Client: The target is the DUF302 domain-containing protein from Lysobacter pythonis, possibly a single domain of it: MRAGAAPGAALHSAASRGDVDATVAALRVAFEAKGIRVFAVIDHAGAAREAGLAMPPTKVIVFGNPKGGTPLMLAHPSLALDLPMRVLVRETAPGRAEVLWHAPSDMERGQGLPAGTLDGLKPLGALVRETVDALGR

The starting nanobody, numbered sequentially along its chain, is: EVQLQASGGGLVQPGGSLRLSCAASGITFSIDFMSWYRQAPGKQREVVATIFINGFTIYQDSVEGRFTISRDMAKNTVYLQMNSLKPEDTAVYFCNALPLRKKVKVYWGQGTQVTVSS

Backbone model:
């Protein structure tokens, strides 16, 4: 954690009562139900295993809605680097996970955009939080 | 091992209603969430509704307000009440679930046909 830097908190987070696979499964069904496209699921632990290495379960979901993202990228082409959104789902302990994602305000600062430019992405983060909070263990 | 089997489909006129049921064969088990899916001819299977263990529900936009997912914990059964049915709802409907316990494997059933036409 950077010391003394309060504005622009690093990452949004949600603790999951499920493991990584359960958490990813819940997020996928929530996104798909709402017409949010899942472009990819990156399996870092699987890739590590293919390389002869080991790490705890760690997955990244790449997701978004072209109807929302396309106008943003037309207005600000460099946003194509940061869109679509990503969530990290990582093991914190056996059978438990956490979900992390970038705040839209941090993306704005990184791109030099006025505050509020990416407010349209906030509902995606809300859905992530609501879905993760709904899991039981 | 558990197989989830959907039932309750049929032929109905536009504007009609159906109630689908999803029951486990085999032993009773606990789930994190349960989803209803549907697959129309020539289309990919899609998620229609999901209910989580804490009661939170998520619906596809095209069915929100018309379909209601619910759960009877005593009967270990999940339902989909479908009202104001439209021809676009014609599909085979499936249910699936994510179990709380990793050792319980859940298998798809064959689904139940819903046909909405005059």
């Amino acid at each position: 954690m950077r010391a003394g830097a309060a504005p622009g908190a690093a990452l949004h987070s949600a603790a999951s009562r499920g493991d990584v696979d359960a958490t990813v499964a819940a997020l996928r069904v929530a996104f798909e139900a709402k017409g949010i496209r899942v472009f990819a699921v990156i399996d870092h632990a699987g890739a590590a295993r293919e390389a002869g290495l080991a790490m705890p379960p760690t997955k990244v979901i790449v997701f978004g809605n072209p109807k929302g993202g396309t106008p943003l990228m037309l207005a600000h082409p460099s946003l194509a680097l940061d869109l679509p959104m990503r969530v990290l789902v990582r093991e914190t302990a056996p059978g438990r996970a956490e979900v992390l994602w970038h705040a839209p305000s941090d993306m704005e600062r990184g791109q030099g955009l006025p505050a509020g430019t990416l407010d349209g992405l906030k509902p995606l983060g809300a859905l992530v939080r609501e879905t993760v909070d709904a899991l039981g263990r | 091992e558990v197989q989830l089997q959907a039932s309750g489909g049929g032929l109905v006129q536009p504007g009609g209603s159906l109630r689908l049921s999803c029951a486990a064969s085999g032993i009773t088990f606990s789930i994190d969430f349960m989803s209803w899916y549907r697959q129309a001819p020539g289309k990919q299977r899609e998620v229609v509704a999901t209910i989580f263990i804490n009661g939170f529900t998520i619906y596809q936009d095209s069915v929100e307000g018309r379909f209601t997912i619910s759960r009877d914990m005593a009967k270990n059964t999940v339902y989909l009440q479908m009202n104001s049915l439209k021809p676009e709802d014609t599909a085979v409907y499936f249910c699936n679930a994510l179990p709380l316990r990793k050792k319980v494997k859940v298998y798809w059933g064959q689904g139940t046909q819903v046909t909405v036409s005059s």

Consultant: Every structure here is a computer model, and every binding outcome is predicted from those models rather than measured.

Client: What happens with I to L at position 58 and K to R at position 105?

Consultant: This mutant comes out behind the starting design in the prediction. In CDR2, I58 rests against target A30 and K34, while leucine keeps only A30. Position 105, in CDR3, makes no lasting contact with either side chain. The lost packing may matter, but the two edits cannot be separated here.

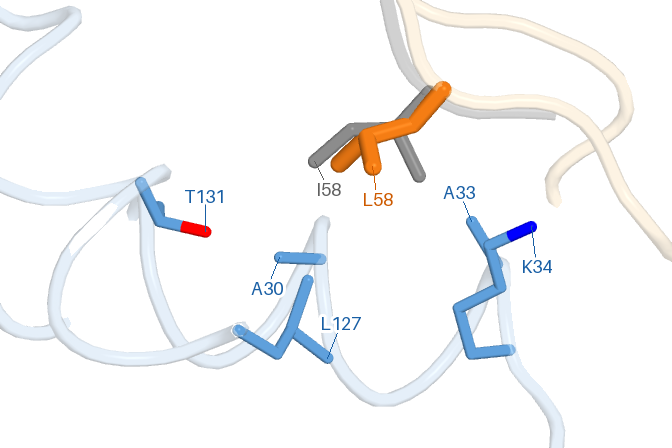
I to L at position 58, near target A30, A33, K34 and L127, with the old side chain gray, the new one orange and the target's residues blue. Here and below, any dashes link polar atoms that lie close in one sampled model; the discussion ignores those that don't recur across predictions.

Client: And D to S at position 32 with F to W at position 52?

Consultant: The calculation strongly disfavors the pair. Originally, D32 in CDR1 hydrogen-bonds to the backbone of target G136, and F52 in CDR2 lies against target A26, T131, A134 and L135. The mutant cannot be placed reliably on the target, so crowding by the larger tryptophan is only a guess.

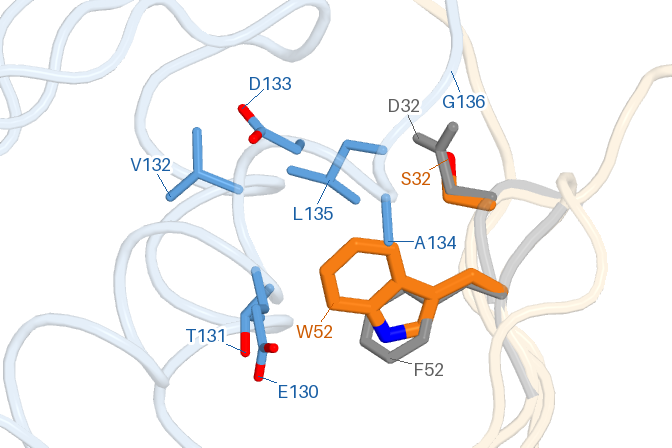
The edits at positions 32 and 52, laid onto the earlier design's pose, beside target E130 through G136.

Client: What about F to I at position 56?

Consultant: It is disfavored by the calculation. The CDR2 ring touches target E130 and A134, whereas isoleucine reaches only A134. The site seems to need a broader nonpolar surface.

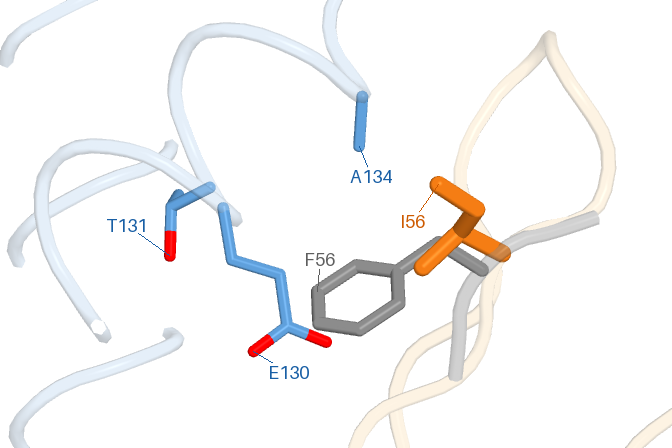
F to I at position 56, with target E130, T131 and A134.

Client: How does P to Q at position 99 fare?

Consultant: It comes out behind in the prediction. Neither side chain at this CDR3 position stays in touch with the target. Yet binder F33, F52 and L98 lose target A25, A26 and A22, respectively, although binder L100 picks up A22.

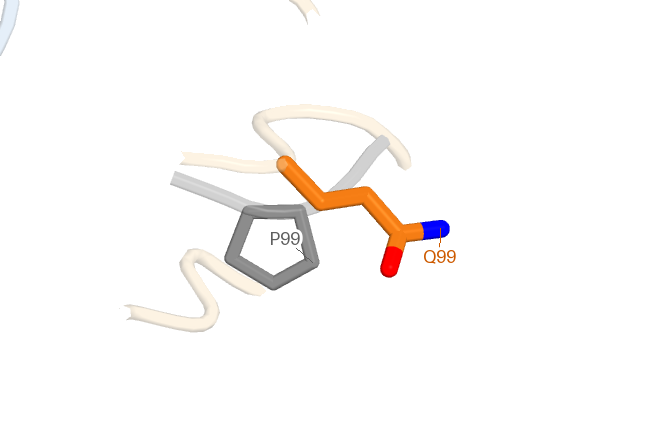
P to Q at position 99, with no target residue close enough to draw.

Client: And P to L at position 99?

Consultant: The calculation disfavors this too. Leucine makes no lasting target contact, and the same packing disappears. Since polar and nonpolar replacements behave alike, proline's constrained backbone probably shapes the loop and positions its neighbors.

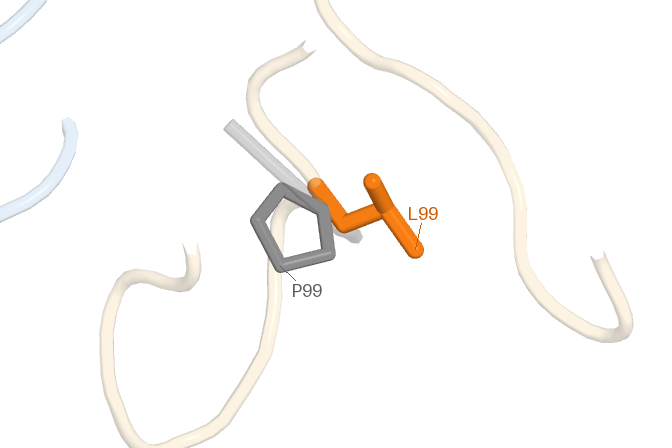
P to L at position 99, with no target residue near enough to show.

Client: What do N to R at position 54 and L to F at position 100 do?

Consultant: Together they come out ahead in the prediction, making this the running best. In CDR2, N54 touches only target A134, while the longer arginine also lies against target R17, despite their shared positive charge. In CDR3, L100 contacts target G136 and R137, and the ring keeps R137. Binder I53 and F56 gain target G136 and T131, respectively, and binder K102 forms a salt bridge with target D21. Neither edit can take the credit alone.

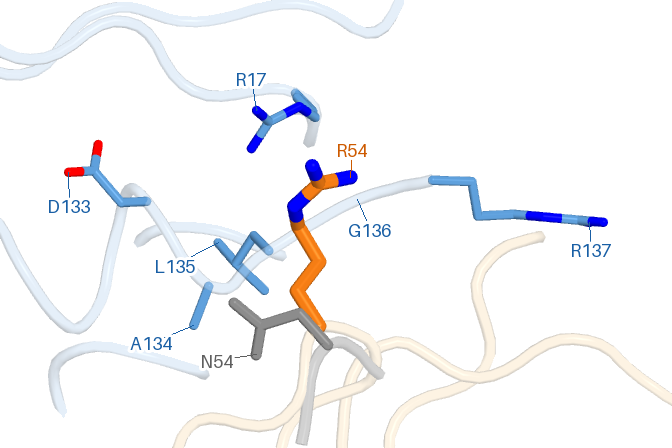
N to R at position 54, with target R17 and D133 through R137.

Client: On that background, what about F to I at position 33?

Consultant: The calculation favors it, so it joins the running best. This CDR1 ring sits on target A25, A26 and V29, while isoleucine touches A26 and L135. Binder F52 moves from target A26 to A30, and framework Y37 gains packing and a hydrogen bond with target E32. A smaller side chain may let the nanobody settle more comfortably against this helix.

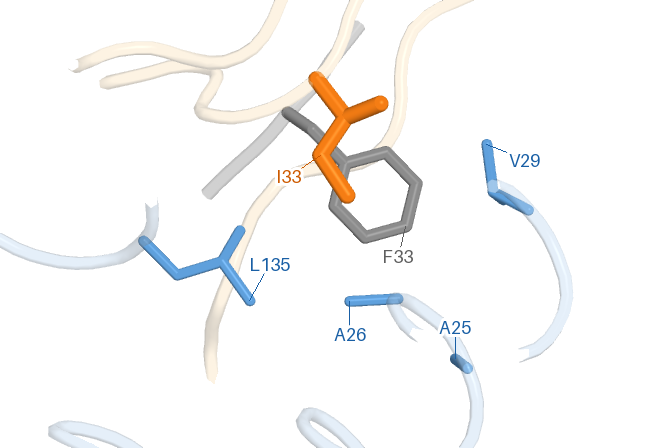
F to I at position 33, with target A25, A26, V29 and L135.

Client: How about R to T at position 54?

Consultant: That mutant comes out behind the running best in the prediction. In the running best, R54 lies against target R17 and A134 and hydrogen-bonds to the backbone at target A134 and G136. Threonine retains only A134, and binder Y37 lets go of target E32. Arginine's reach apparently outweighs the nearby like charge.

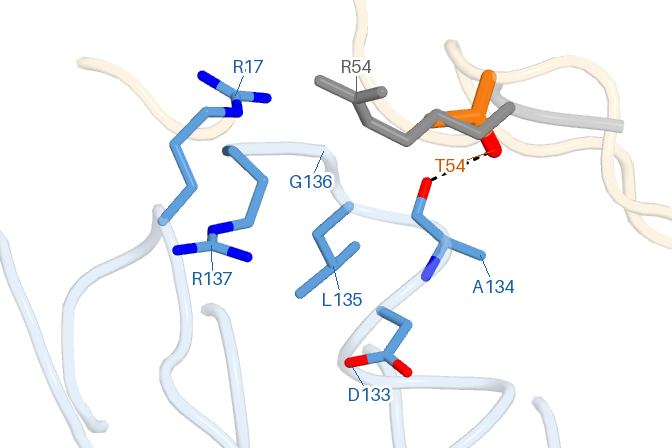
R to T at position 54, with target R17 and D133 through R137.

Client: What comes of I to T at position 58 with F to Y at position 100?

Consultant: They come out far behind in the prediction. I58 covers target A30, A33 and K34, but the smaller, polar threonine only grazes target A33 and L127. F100 now nestles among target R17, G18, A22, T23, L135 and G136. Tyrosine hydrogen-bonds to the R17 backbone but gives up A22, T23 and L135. Both sites lose packing, so either could be responsible.

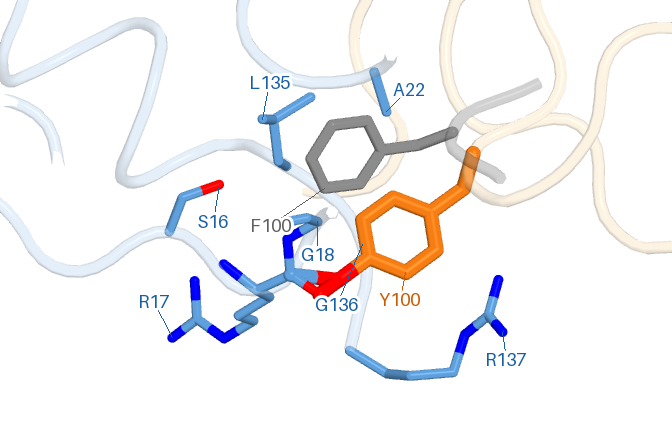
F to Y at position 100, with target S16, R17, G18, A22 and L135 through R137.

Client: And I to Y at position 33 with F to Y at position 100?

Consultant: This pair is heavily disfavored by the calculation. Y33 keeps target A26 and trades L135 for V29, while Y100 holds only target G136. The link from binder Y37 to target E32 goes as well. Renewed bulk at 33 or a poorly accommodated hydroxyl at 100 could explain it.

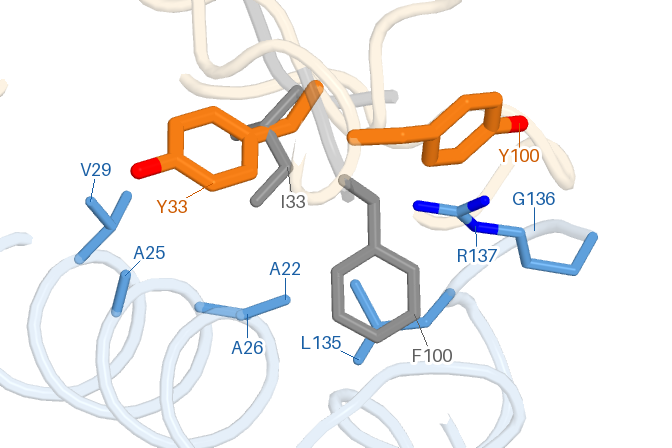
The tyrosine edits at positions 33 and 100, with target A22, A25, A26, V29 and L135 through R137.

Client: What about F to Q at position 56 and V to L at position 104?

Consultant: The prediction puts this mutant far behind. Here F56 spans target L127, E130, T131 and A134, and glutamine keeps just A134, as isoleucine did. In CDR3, V104 touches target D21 and A25, and leucine only A25. The result fits a need for the ring at 56, though the edit at 104 may contribute.

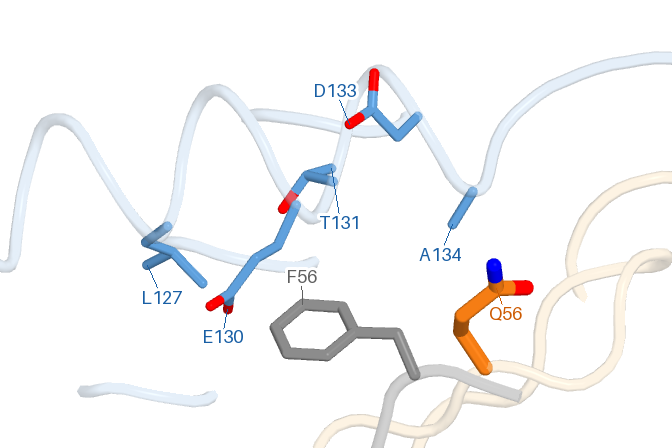
F to Q at position 56, with target L127, E130, T131, D133 and A134.

Client: How do Y to W at position 59 and F to A at position 100 fare?

Consultant: The calculation disfavors them by a wide margin. Y59, in CDR2, only brushes target A33 and K34, while W59 makes a backbone hydrogen bond to K34. Alanine at 100 gives up the ring's whole patch and scarcely reaches target A22. That emptied space is the likelier cause, though it is not tested alone.

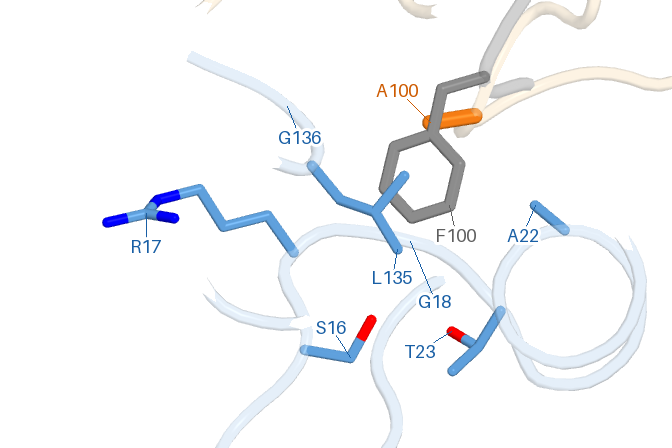
F to A at position 100, with target S16, R17, G18, A22, T23, L135 and G136.

Client: And K to N at position 102?

Consultant: It comes out behind in the prediction. This CDR3 lysine now only skims target D19, and asparagine has no lasting contact. Binder Y37 loses its hydrogen bond to target E32, and binder F52 loses target A30 and L135. The local contacts explain little, though a positive charge may help near acidic target D19 and D21.

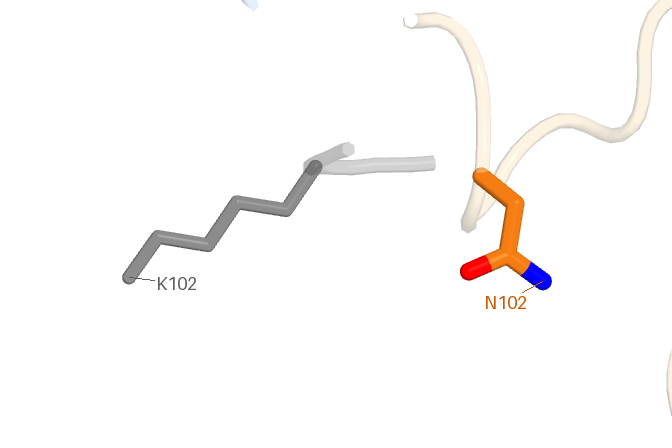
K to N at position 102, with the old binder laid onto the new pose and no target residue close enough to draw.

Client: What happens with D to S at position 32 and T to I at position 57?

Consultant: The pair is favored by the calculation and is carried into the running best. Serine drops the aspartate's hydrogen bond to target G136, and position 57, in CDR2, makes no lasting contact before or after. The benefit appears indirect: binder I31 gains target R137, while binder I53 gains target G136 and a backbone hydrogen bond with target A134. Credit cannot be divided, but serine's acceptability here casts suspicion on tryptophan at 52 in the earlier pairing.

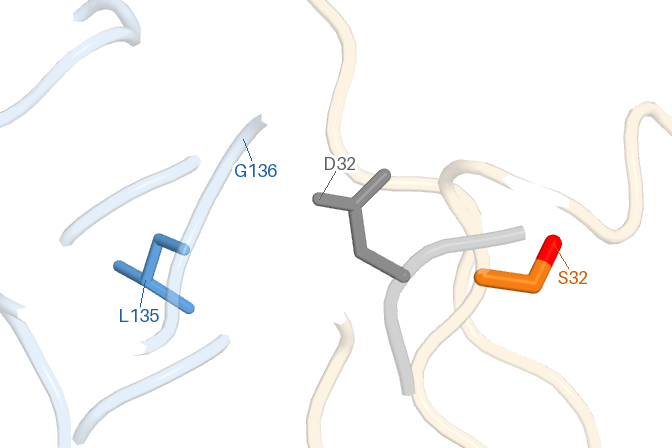
D to S at position 32, with target L135 and G136.

Client: What about I to V at position 33 with L to A at position 98?

Consultant: That mutant comes out well behind in the prediction. I33 rests on target A26, and L98, in CDR3, on target A25. Neither shorter replacement stays in contact, and binder S30 and Y37 lose their hydrogen bonds to target R137 and E32. The target's alanines project very little, so the binder probably has to supply the reach.

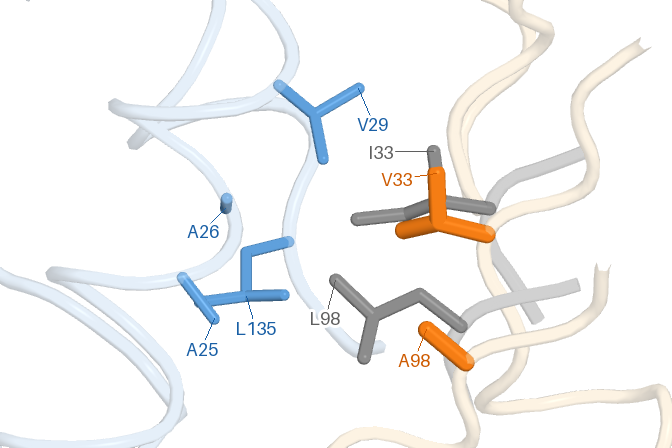
The valine and alanine edits at positions 33 and 98, with target A25, A26, V29 and L135.

Client: And R to L at position 54?

Consultant: The calculation disfavors it. Leucine preserves packing on target A134 and G136 and the backbone hydrogen bond with A134. It loses arginine's contact with target R17 and hydrogen bond to the target R137 backbone, and binder S30 and I31 also release R137. As with threonine, the missing long, hydrogen-bonding side chain seems to matter.

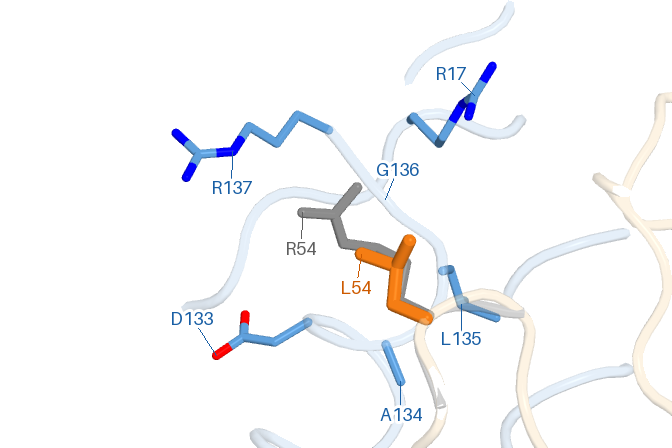
R to L at position 54, with target R17 and D133 through R137.

Client: What does I to L at position 58 do by itself?

Consultant: It comes out about level in the prediction, so the running best keeps isoleucine. Both side chains cover target A30, A33, K34 and L127, and added polar contacts from binder Y59 and D61 to target K34 bring no clear gain. The earlier setback with leucine may therefore reflect its partner edit at 105 or the different background.

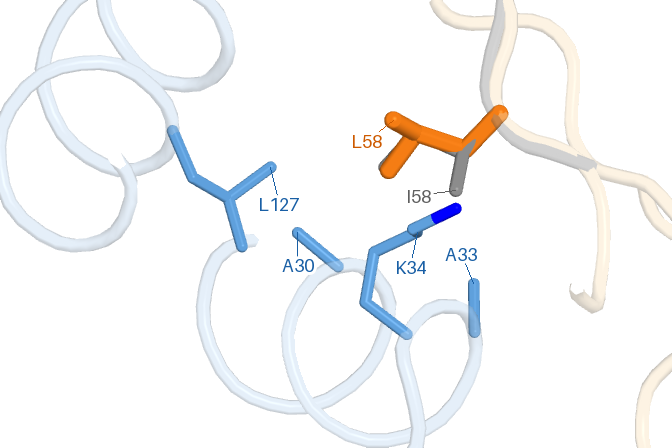
I to L at position 58, with target A30, A33, K34 and L127.

Client: Which design is best overall?

Consultant: It carries D to S at position 32, F to I at position 33, N to R at position 54, T to I at position 57 and L to F at position 100. It comes out far ahead of the start in the prediction, with a confidently modelled interface. Its sequence is: EVQLQASGGGLVQPGGSLRLSCAASGITFSISIMSWYRQAPGKQREVVATIFIRGFIIYQDSVEGRFTISRDMAKNTVYLQMNSLKPEDTAVYFCNALPFRKKVKVYWGQGTQVTVSS

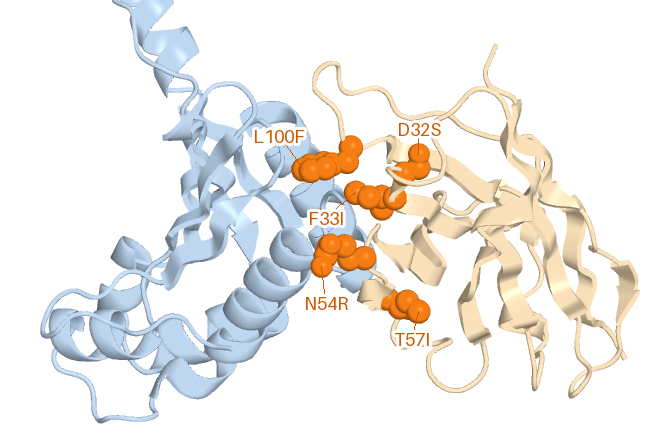
The whole final complex, with the target pale blue, the binder pale orange and the side chains that differ from the start as orange spheres.

Client: So what does this target want from a binder?

Consultant: The predictions favor nonpolar side chains fitted to two alanine-rich target helices. On the binder, that means phenylalanines at 52 and 56 over target T131 and A134, and isoleucine or leucine at 58 against target A30, A33, K34 and L127. Mid-sized I33 and L98 meet target A26 and A25, with binder V104 alongside.

At the target's loops, the predictions favor phenylalanine at binder position 100, between target R17 and L135, and arginine at 54, reaching the backbone of the target's tail. Hydrogen bonds from binder S30 to target R137, I53 to target A134 and Y37 to target E32 round out the modelled interface. Binder P99 and K102 are worth keeping despite little direct contact.

The predictions argue against a ring at 33, losing the ring at 56, or shortening 54. From paired edits only, they also caution against tryptophan at 52, threonine at 58, tyrosine or alanine at 100, and trimming 33 and 98 together. Extra polar contacts with target K34 do not appear to make up for lost packing.